User: The target is a methyltransferase small domain-containing protein from Thermoplasma.

Target sequence: MKEYFGIRIEECESVYEPSDDTFLLMQYAECKGRAIEIGCGTGLVSIYFKKRGCNIECVDLNQSAVDCTKRNAEINGVSLNVYASDLFEAARGVYDTVLFNAPYLPVSDEDMAWSGGKSMELISRFLRESKNHINRSSNIFIVLTDLTDNESLFMDEGFLYEVIKKYCFDFEDILLYKLNMKV

Starting minibinder: MELTEDERRRVVLTPLAISLFISTYDFPEENEPGISESEKFTVVQQVAAELRRLDREYHEAKAEAEQ

Predicted complex (target, then binder):
Amino acid sequence: MKEYFGIRIEECESVYEPSDDTFLLMQYAECKGRAIEIGCGTGLVSIYFKKRGCNIECVDLNQSAVDCTKRNAEINGVSLNVYASDLFEAARGVYDTVLFNAPYLPVSDEDMAWSGGKSMELISRFLRESKNHINRSSNIFIVLTDLTDNESLFMDEGFLYEVIKKYCFDFEDILLYKLNMKV
Amino acid sequence: MELTEDERRRVVLTPLAISLFISTYDFPEENEPGISESEKFTVVQQVAAELRRLDREYHEAKAEAEQ
């Protein structure tokens, strides 16, 4: 069992552990209104915001992550709505805040076929699907690698963006963006 | 145009990181049973996290050695 910022987290098999990208999202994103986290992993981010009074639910495509998050919510004494979903597919309604940790390394054409597409295709699908679940006042907080052409995607999908914070490494920077619908 | 040292590192380290990932991780082929789409994304995240950890340790060790 590890502790991050006063939150106790049990690691789960096949579930992504909290790391620099997780901490970037947790420490510098903001939660207002009705919130959803896409890709909750161990649940650290959602548990953090829930303990601070945020109206947040979370989803993951990976059932092991859903189960892991439920366990960690219980360990920390929080009531958290966690369910399986491919991005927004099982989500209902409109969110004022959307959180998504997605700093996937770009991979070769072989990995693209293996993964079902480039990481930019996943980000593009996320942006498109989010439009059914946000309004003009909604904030999207997304963590991305600088190795993908993020700003072109934001503009192509009709989002304004702001870089909130960046962590730098030799092989990549990871960036927290705040996105809003343009009009 | 000459690349900065950071840009040169990224040109070298990114292909090396991806190559290390491919050579050290046992990916099933696309048509092999036993790994889901969510597991594939988890592996990519785990490799990136490990590379970031190694980067921090290298720079911490270098800084201590220079003191």

Every structure here is computed, and every verdict on binding is a prediction from a modeled interface, not a measurement.

The first candidate changes the binder's Glu32 to Met, at a loop position with no steady target contact. What happens?

Model: It is a large predicted gain and becomes the baseline. Met32 makes no steady contact either, but the binder's Ala17 now meets target Phe171, and its Ile18 meets target Pro106 and Leu147. Any benefit seems indirect, and the contacts don't reveal its cause.

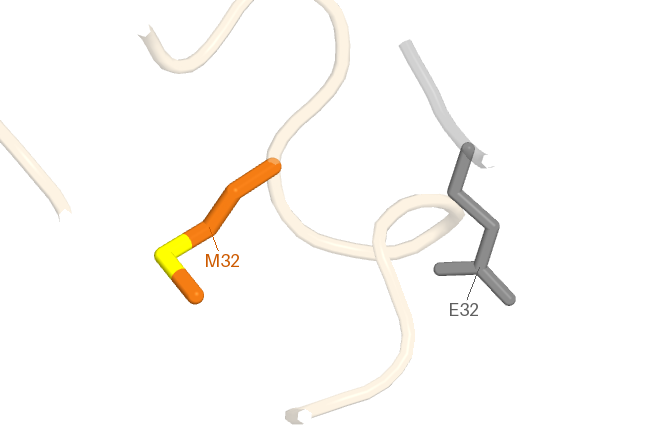
Glu32 to Met, with the old binder overlaid and no target residue near enough to draw; close-ups show old side chains gray, new ones orange and target residues blue. The close-ups each come from a single predicted structure, whose polar contacts are dashed; only those that persist from model to model count as bonds in the text.

User: What about Thr14 to Pro with Gln45 to Arg? Thr14, in the first helix, hydrogen-bonds to the target's Phe171 backbone; Gln45, in the second, touches target Tyr16.

Model: The pair is predicted to be very harmful. Pro14 touches Phe171 without the hydrogen bond, and Arg45 forms a salt bridge with target Asp21. The binder shifts, losing its bridges from Arg9 to target Asp170 and Arg10 to target Asp146. Proline may distort the helix, though this pair cannot assign blame.

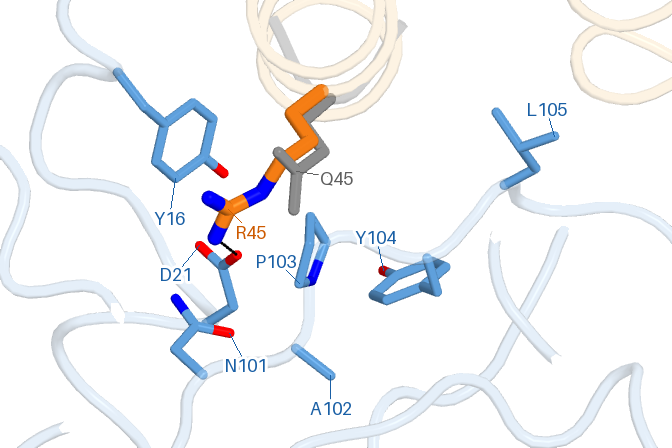
Gln45 to Arg, with target Tyr16, Asp21 and Pro103.

User: And Phe21 to Leu with Ile22 to Leu? In the first helix, Phe21 rests against target Leu105 and Phe171, and Ile22 against target Val107 and Ser108.

Model: That brings a large predicted loss. Neither leucine keeps a steady contact, suggesting that this greasy patch needs the right shape as well as hydrophobicity.

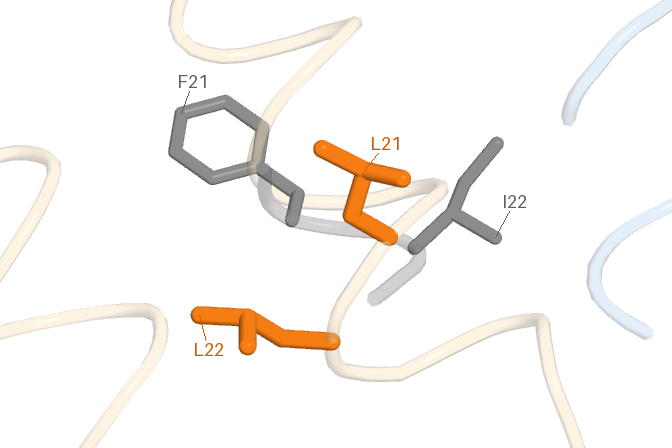
Phe21 to Leu and Ile22 to Leu, with the old binder overlaid and no target residue near enough to draw.

User: Next is Leu51 to Phe with Arg52 to Ala, in the second helix. Leu51 touches target Phe171. Arg52 hydrogen-bonds to target Tyr16 and Ser19, bridges to Asp20, Asp21 and Glu172, and lies against Phe169 and Phe171.

Model: The predicted loss is large, with no reliable placement for the binder. Alanine cannot supply arginine's charge or hydrogen bonds, a likely cause, though the bulkier Phe51 may contribute.

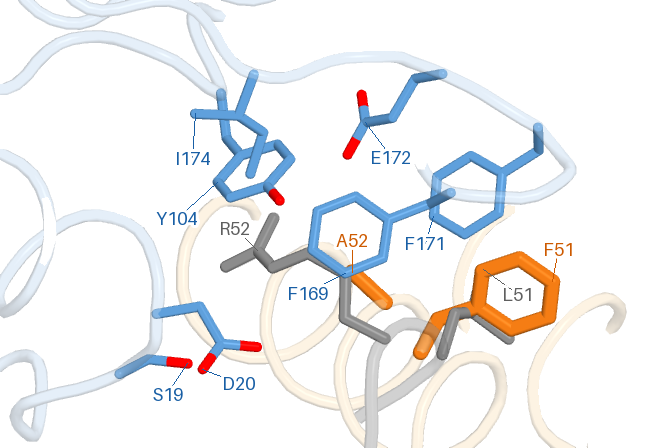
Leu51 to Phe and Arg52 to Ala, with target Asp20, Phe171 and Glu172.

User: What does Thr14 to Pro do alone, replacing the hydrogen-bond partner of target Phe171?

Model: It is predicted to be very harmful, leaving the binding mode uncertain. Proline lacks the backbone NH that a helix relies on, and this mutation could account for the earlier pair's loss.

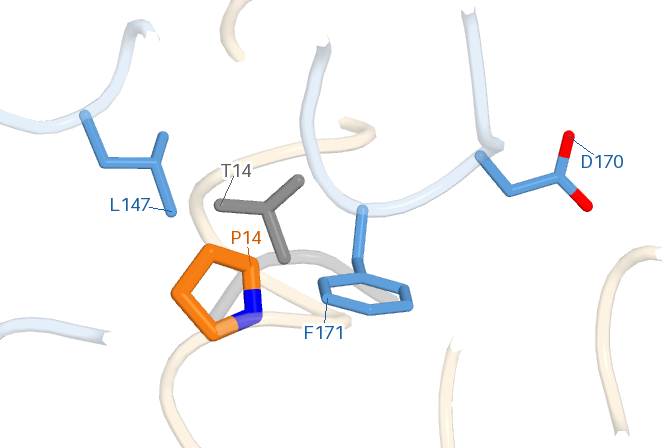
Thr14 to Pro, with target Leu147, Asp170 and Phe171.

User: How about Arg10 to Phe with Asp55 to Glu? Arg10 bridges to target Asp146 and Asp173 and hydrogen-bonds to the Glu172 backbone. Asp55 touches target Phe169 and hydrogen-bonds to the backbone of Asp170, despite their like charges.

Model: Together they give a large predicted loss and no convincing complex. Phenylalanine cannot pair with acids, and the longer glutamate may misplace the hydrogen bond; either could be responsible.

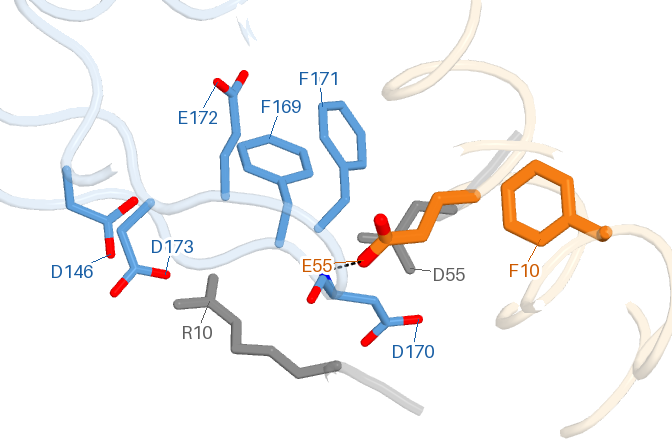
Arg10 to Phe and Asp55 to Glu, with target Asp146, Asp170 and Asp173.

User: Arg9, early in the first helix, forms a salt bridge with target Asp170. What about Arg9 to Glu?

Model: Reversing the charge is predicted to be very harmful, and no dependable pose emerges. Attraction to Asp170 presumably becomes repulsion.

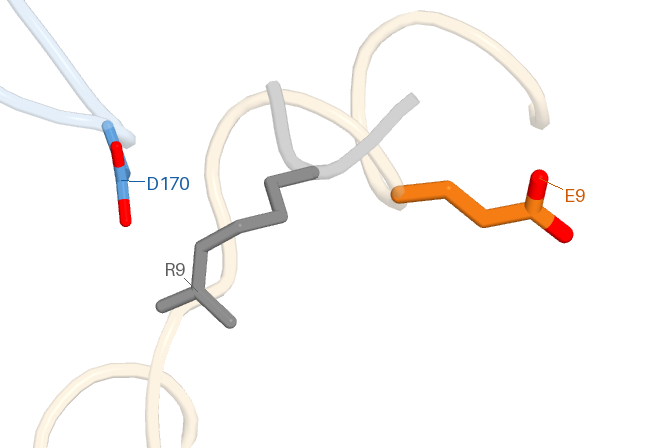
Arg9 to Glu, overlaid on the earlier pose, with target Asp170.

User: And Gln46 to Tyr with Asp55 to Arg? Gln46 touches target Tyr16, while Asp55 sits against target Phe169 and Asp170.

Model: The result is a large predicted loss, with the binder's position unresolved. Arginine looks attractive beside Asp170, but may sacrifice Asp55's backbone hydrogen bond. Tyr46 could equally be at fault.

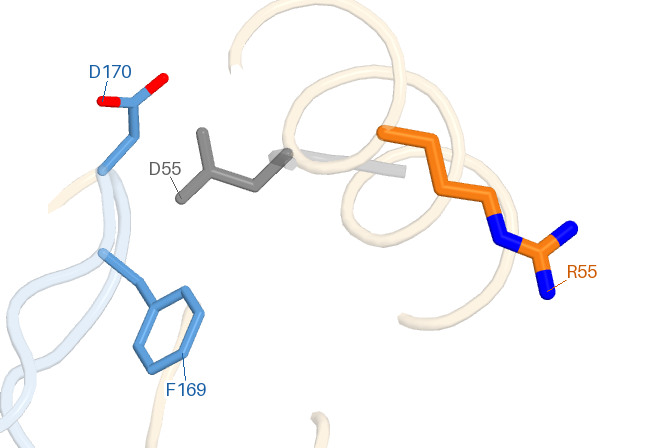
Asp55 to Arg, overlaid on the earlier pose, with target Phe169 and Asp170.

User: Phe41, in the second helix, nestles against target Tyr104, Val107 and Lys118. How does Phe41 to Gln fare?

Model: It is predicted to be very harmful. Gln41 touches only target Pro103, and the binder's Thr14 and Phe21 lose contact with target Phe171. A smaller, polar side chain probably cannot replace the ring's broad nonpolar surface.

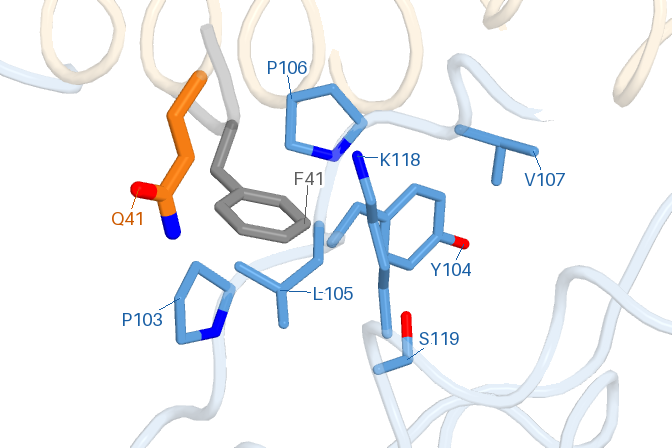
Phe41 to Gln, with target Pro103, Tyr104, Val107 and Lys118.

User: What about Tyr25 to Lys? This first-helix tyrosine leans on target Val107 and Lys118.

Model: A large predicted loss follows. Lys25 has no steady contact, and the binder's Arg10 loses its bridge to target Asp146. Lysine likely covers Val107 poorly and may be repelled by Lys118.

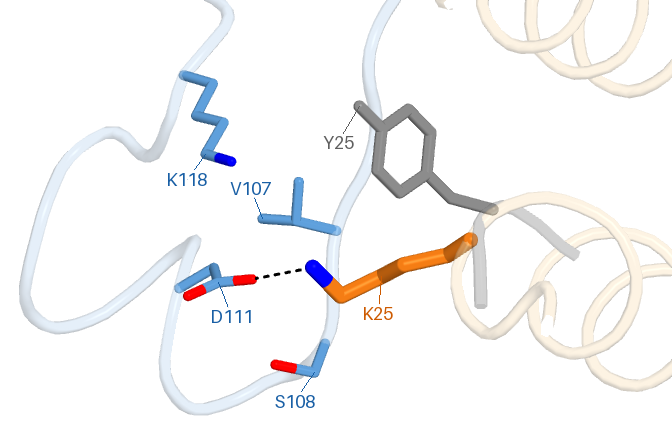
Tyr25 to Lys, with target Val107, Ser108, Asp111 and Lys118.

User: Then Leu51 to Ile with Arg52 to His? Both touch target Phe171, and Arg52 also engages target Asp20, Asp21 and Glu172.

Model: This candidate is predicted to be very harmful and yields no trustworthy pose. Histidine is shorter and mostly neutral, so probably cannot span those acids, though Ile51's share is unknown.

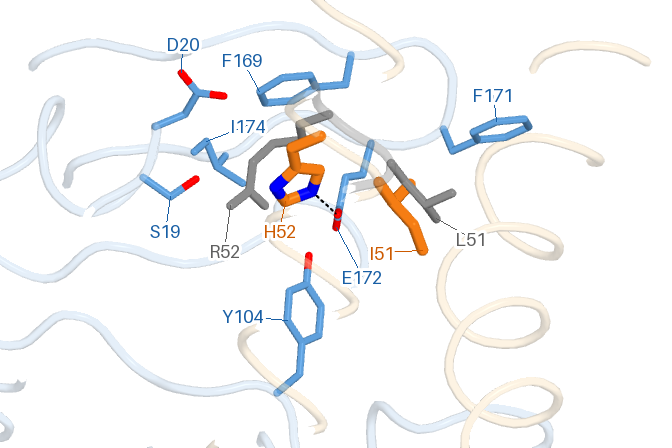
Leu51 to Ile and Arg52 to His, with target Asp20, Phe171 and Glu172.

User: And Arg52 to Tyr alone, amid the same target acids and rings?

Model: The predicted loss is large, and the docking is uncertain. Tyrosine offers a ring and a hydroxyl but no positive charge, which this acidic site appears to need.

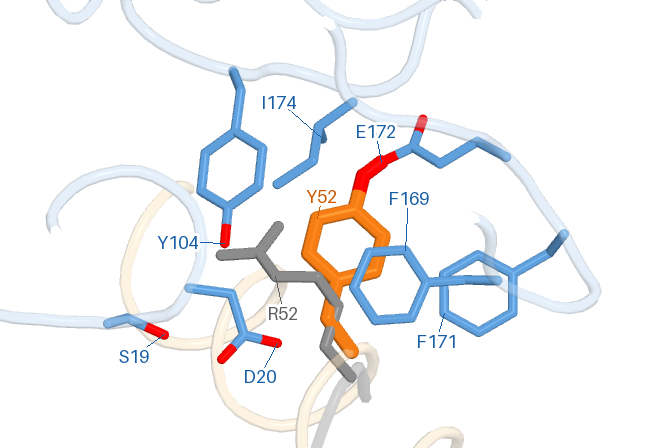
Arg52 to Tyr, with target Asp20, Phe169, Phe171 and Glu172.

User: How about Thr14 to Arg with Glu29 to Met? Thr14 hydrogen-bonds to the target's Phe171 backbone; Glu29, further along the helix, has no steady contact.

Model: This is a predicted gain, and both mutations enter the baseline. Arg14 bridges to target Asp146, hydrogen-bonds to its backbone, and lies along Leu147 and Phe171. Met29 makes no steady contact. Arginine's charged tip and nonpolar stem plausibly suit this mixed surface, but its effect isn't isolated.

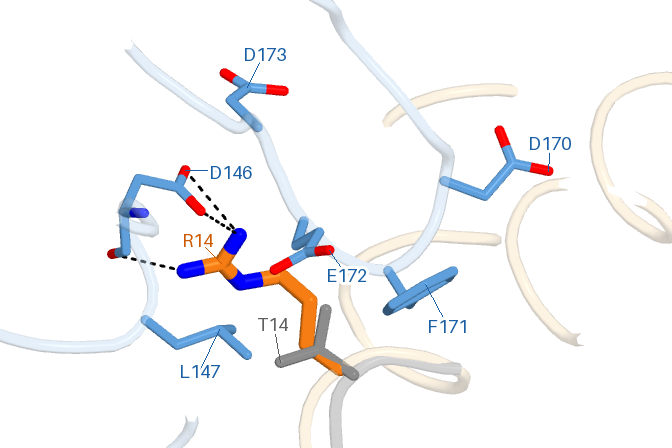
Thr14 to Arg, with target Asp146, Leu147 and Phe171.

User: Ile18, in the first helix, touches target Pro106, Met112 and Leu147. What does Ile18 to Val do?

Model: It is predicted to be harmless, with no real gain, so the baseline keeps isoleucine. Valine reaches the same partners, suggesting the extra carbon matters little.

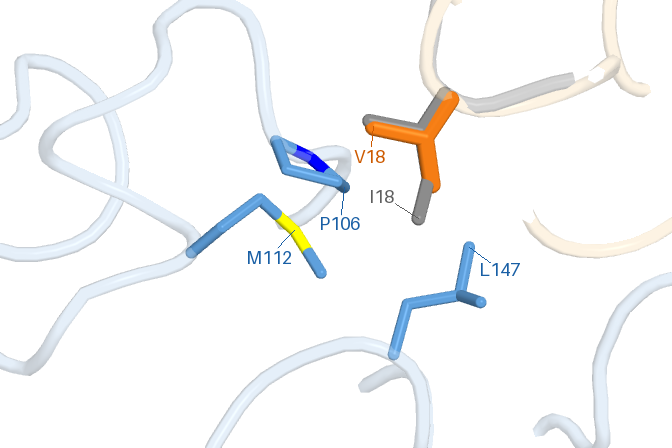
Ile18 to Val, with target Pro106, Met112 and Leu147.

User: And Pro28 to Leu with Gln45 to Arg? Pro28, in the first helix, has no steady contact; Gln45 now touches target Tyr16 and Pro103.

Model: The pair is predicted to be helpful and becomes the baseline. Arg45 keeps those contacts and adds a bridge to target Asp21, while Leu28 has no steady partner. The bridge may help, as may removing a helical proline. Arg45's earlier loss probably reflects the accompanying Pro14.

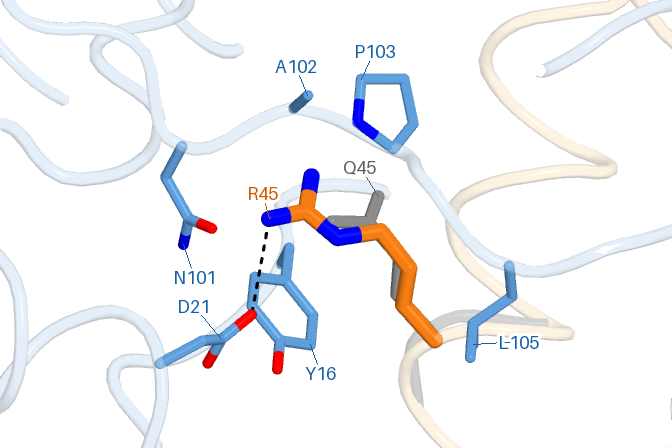
Gln45 to Arg, with target Tyr16, Asp21 and Pro103.

User: What about Arg14 to Tyr? Arg14 pairs with target Asp146 and rests on Leu147 and Phe171.

Model: That is a large predicted loss. Tyr14 keeps the packing and hydrogen-bonds to target Asp146 and the Asp173 backbone, but its position's salt bridge disappears, as does the one from binder Arg10 to Asp173. The ring may displace Arg10 while offering no charge itself.

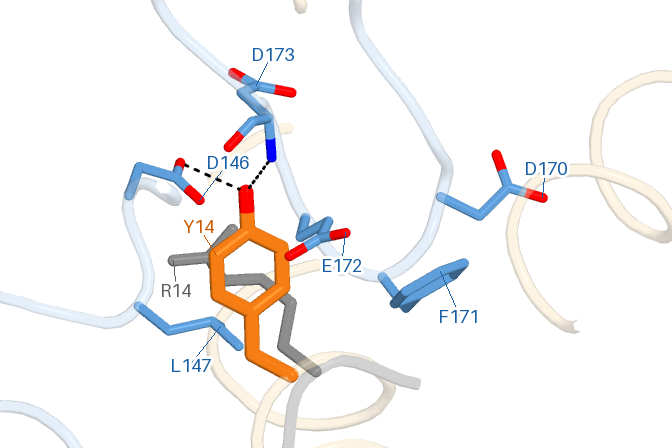
Arg14 to Tyr, with target Asp146, Leu147, Phe171 and Asp173.

User: And Arg52 to Met, where arginine engages target Tyr16, Ser19 and the acids around them?

Model: It is predicted to be very harmful. Met52 touches only target Asp170 and Phe171, the pose shifts, and binder Arg9 and Arg10 lose their bridges to Asp170 and Asp146. A long, flexible side chain apparently isn't enough without the charged tip.

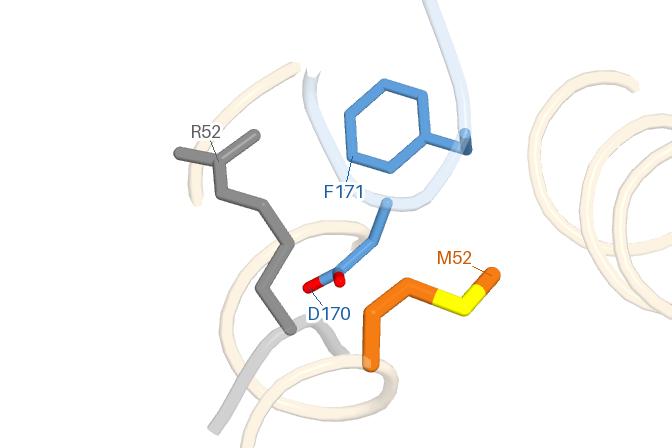
Arg52 to Met, with the old binder overlaid, beside target Asp170 and Phe171.

User: Which design comes out best, and what does this target want?

Model: The best carries Thr14 to Arg, Pro28 to Leu, Glu29 to Met, Glu32 to Met and Gln45 to Arg. It is a large predicted gain over the start, with a confidently modeled interface.

Final sequence: MELTEDERRRVVLRPLAISLFISTYDFLMENMPGISESEKFTVVRQVAAELRRLDREYHEAKAEAEQ

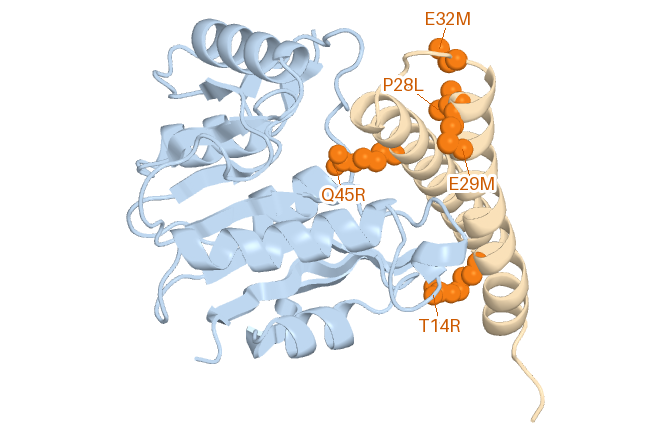
The final complex, with the target pale blue, the binder pale orange and mutated side chains as orange spheres.

The predictions favor arginines facing the target's acids: binder Arg52 at Asp20, Asp21 and Glu172, and Arg9 at Asp170, with Arg14 preferred over tyrosine at Asp146. Arg10 and Arg45 fit this pattern, though neither is changed alone.

They also favor nonpolar packing on the target's Pro103 to Val107 stretch, Leu147 and Phe171: aromatic rings at binder positions 25 and 41, the Phe21 and Ile22 pair, and isoleucine or valine at 18. Leu51 and Asp55 are safest kept, although that evidence comes only from paired mutations.

They disfavor proline at 14, negative charge at 9, neutral replacements at 52, and swapping the rings at 25 and 41 for flexible polar side chains. Positions away from the interface, such as 32, can matter too, for reasons the contacts leave unexplained.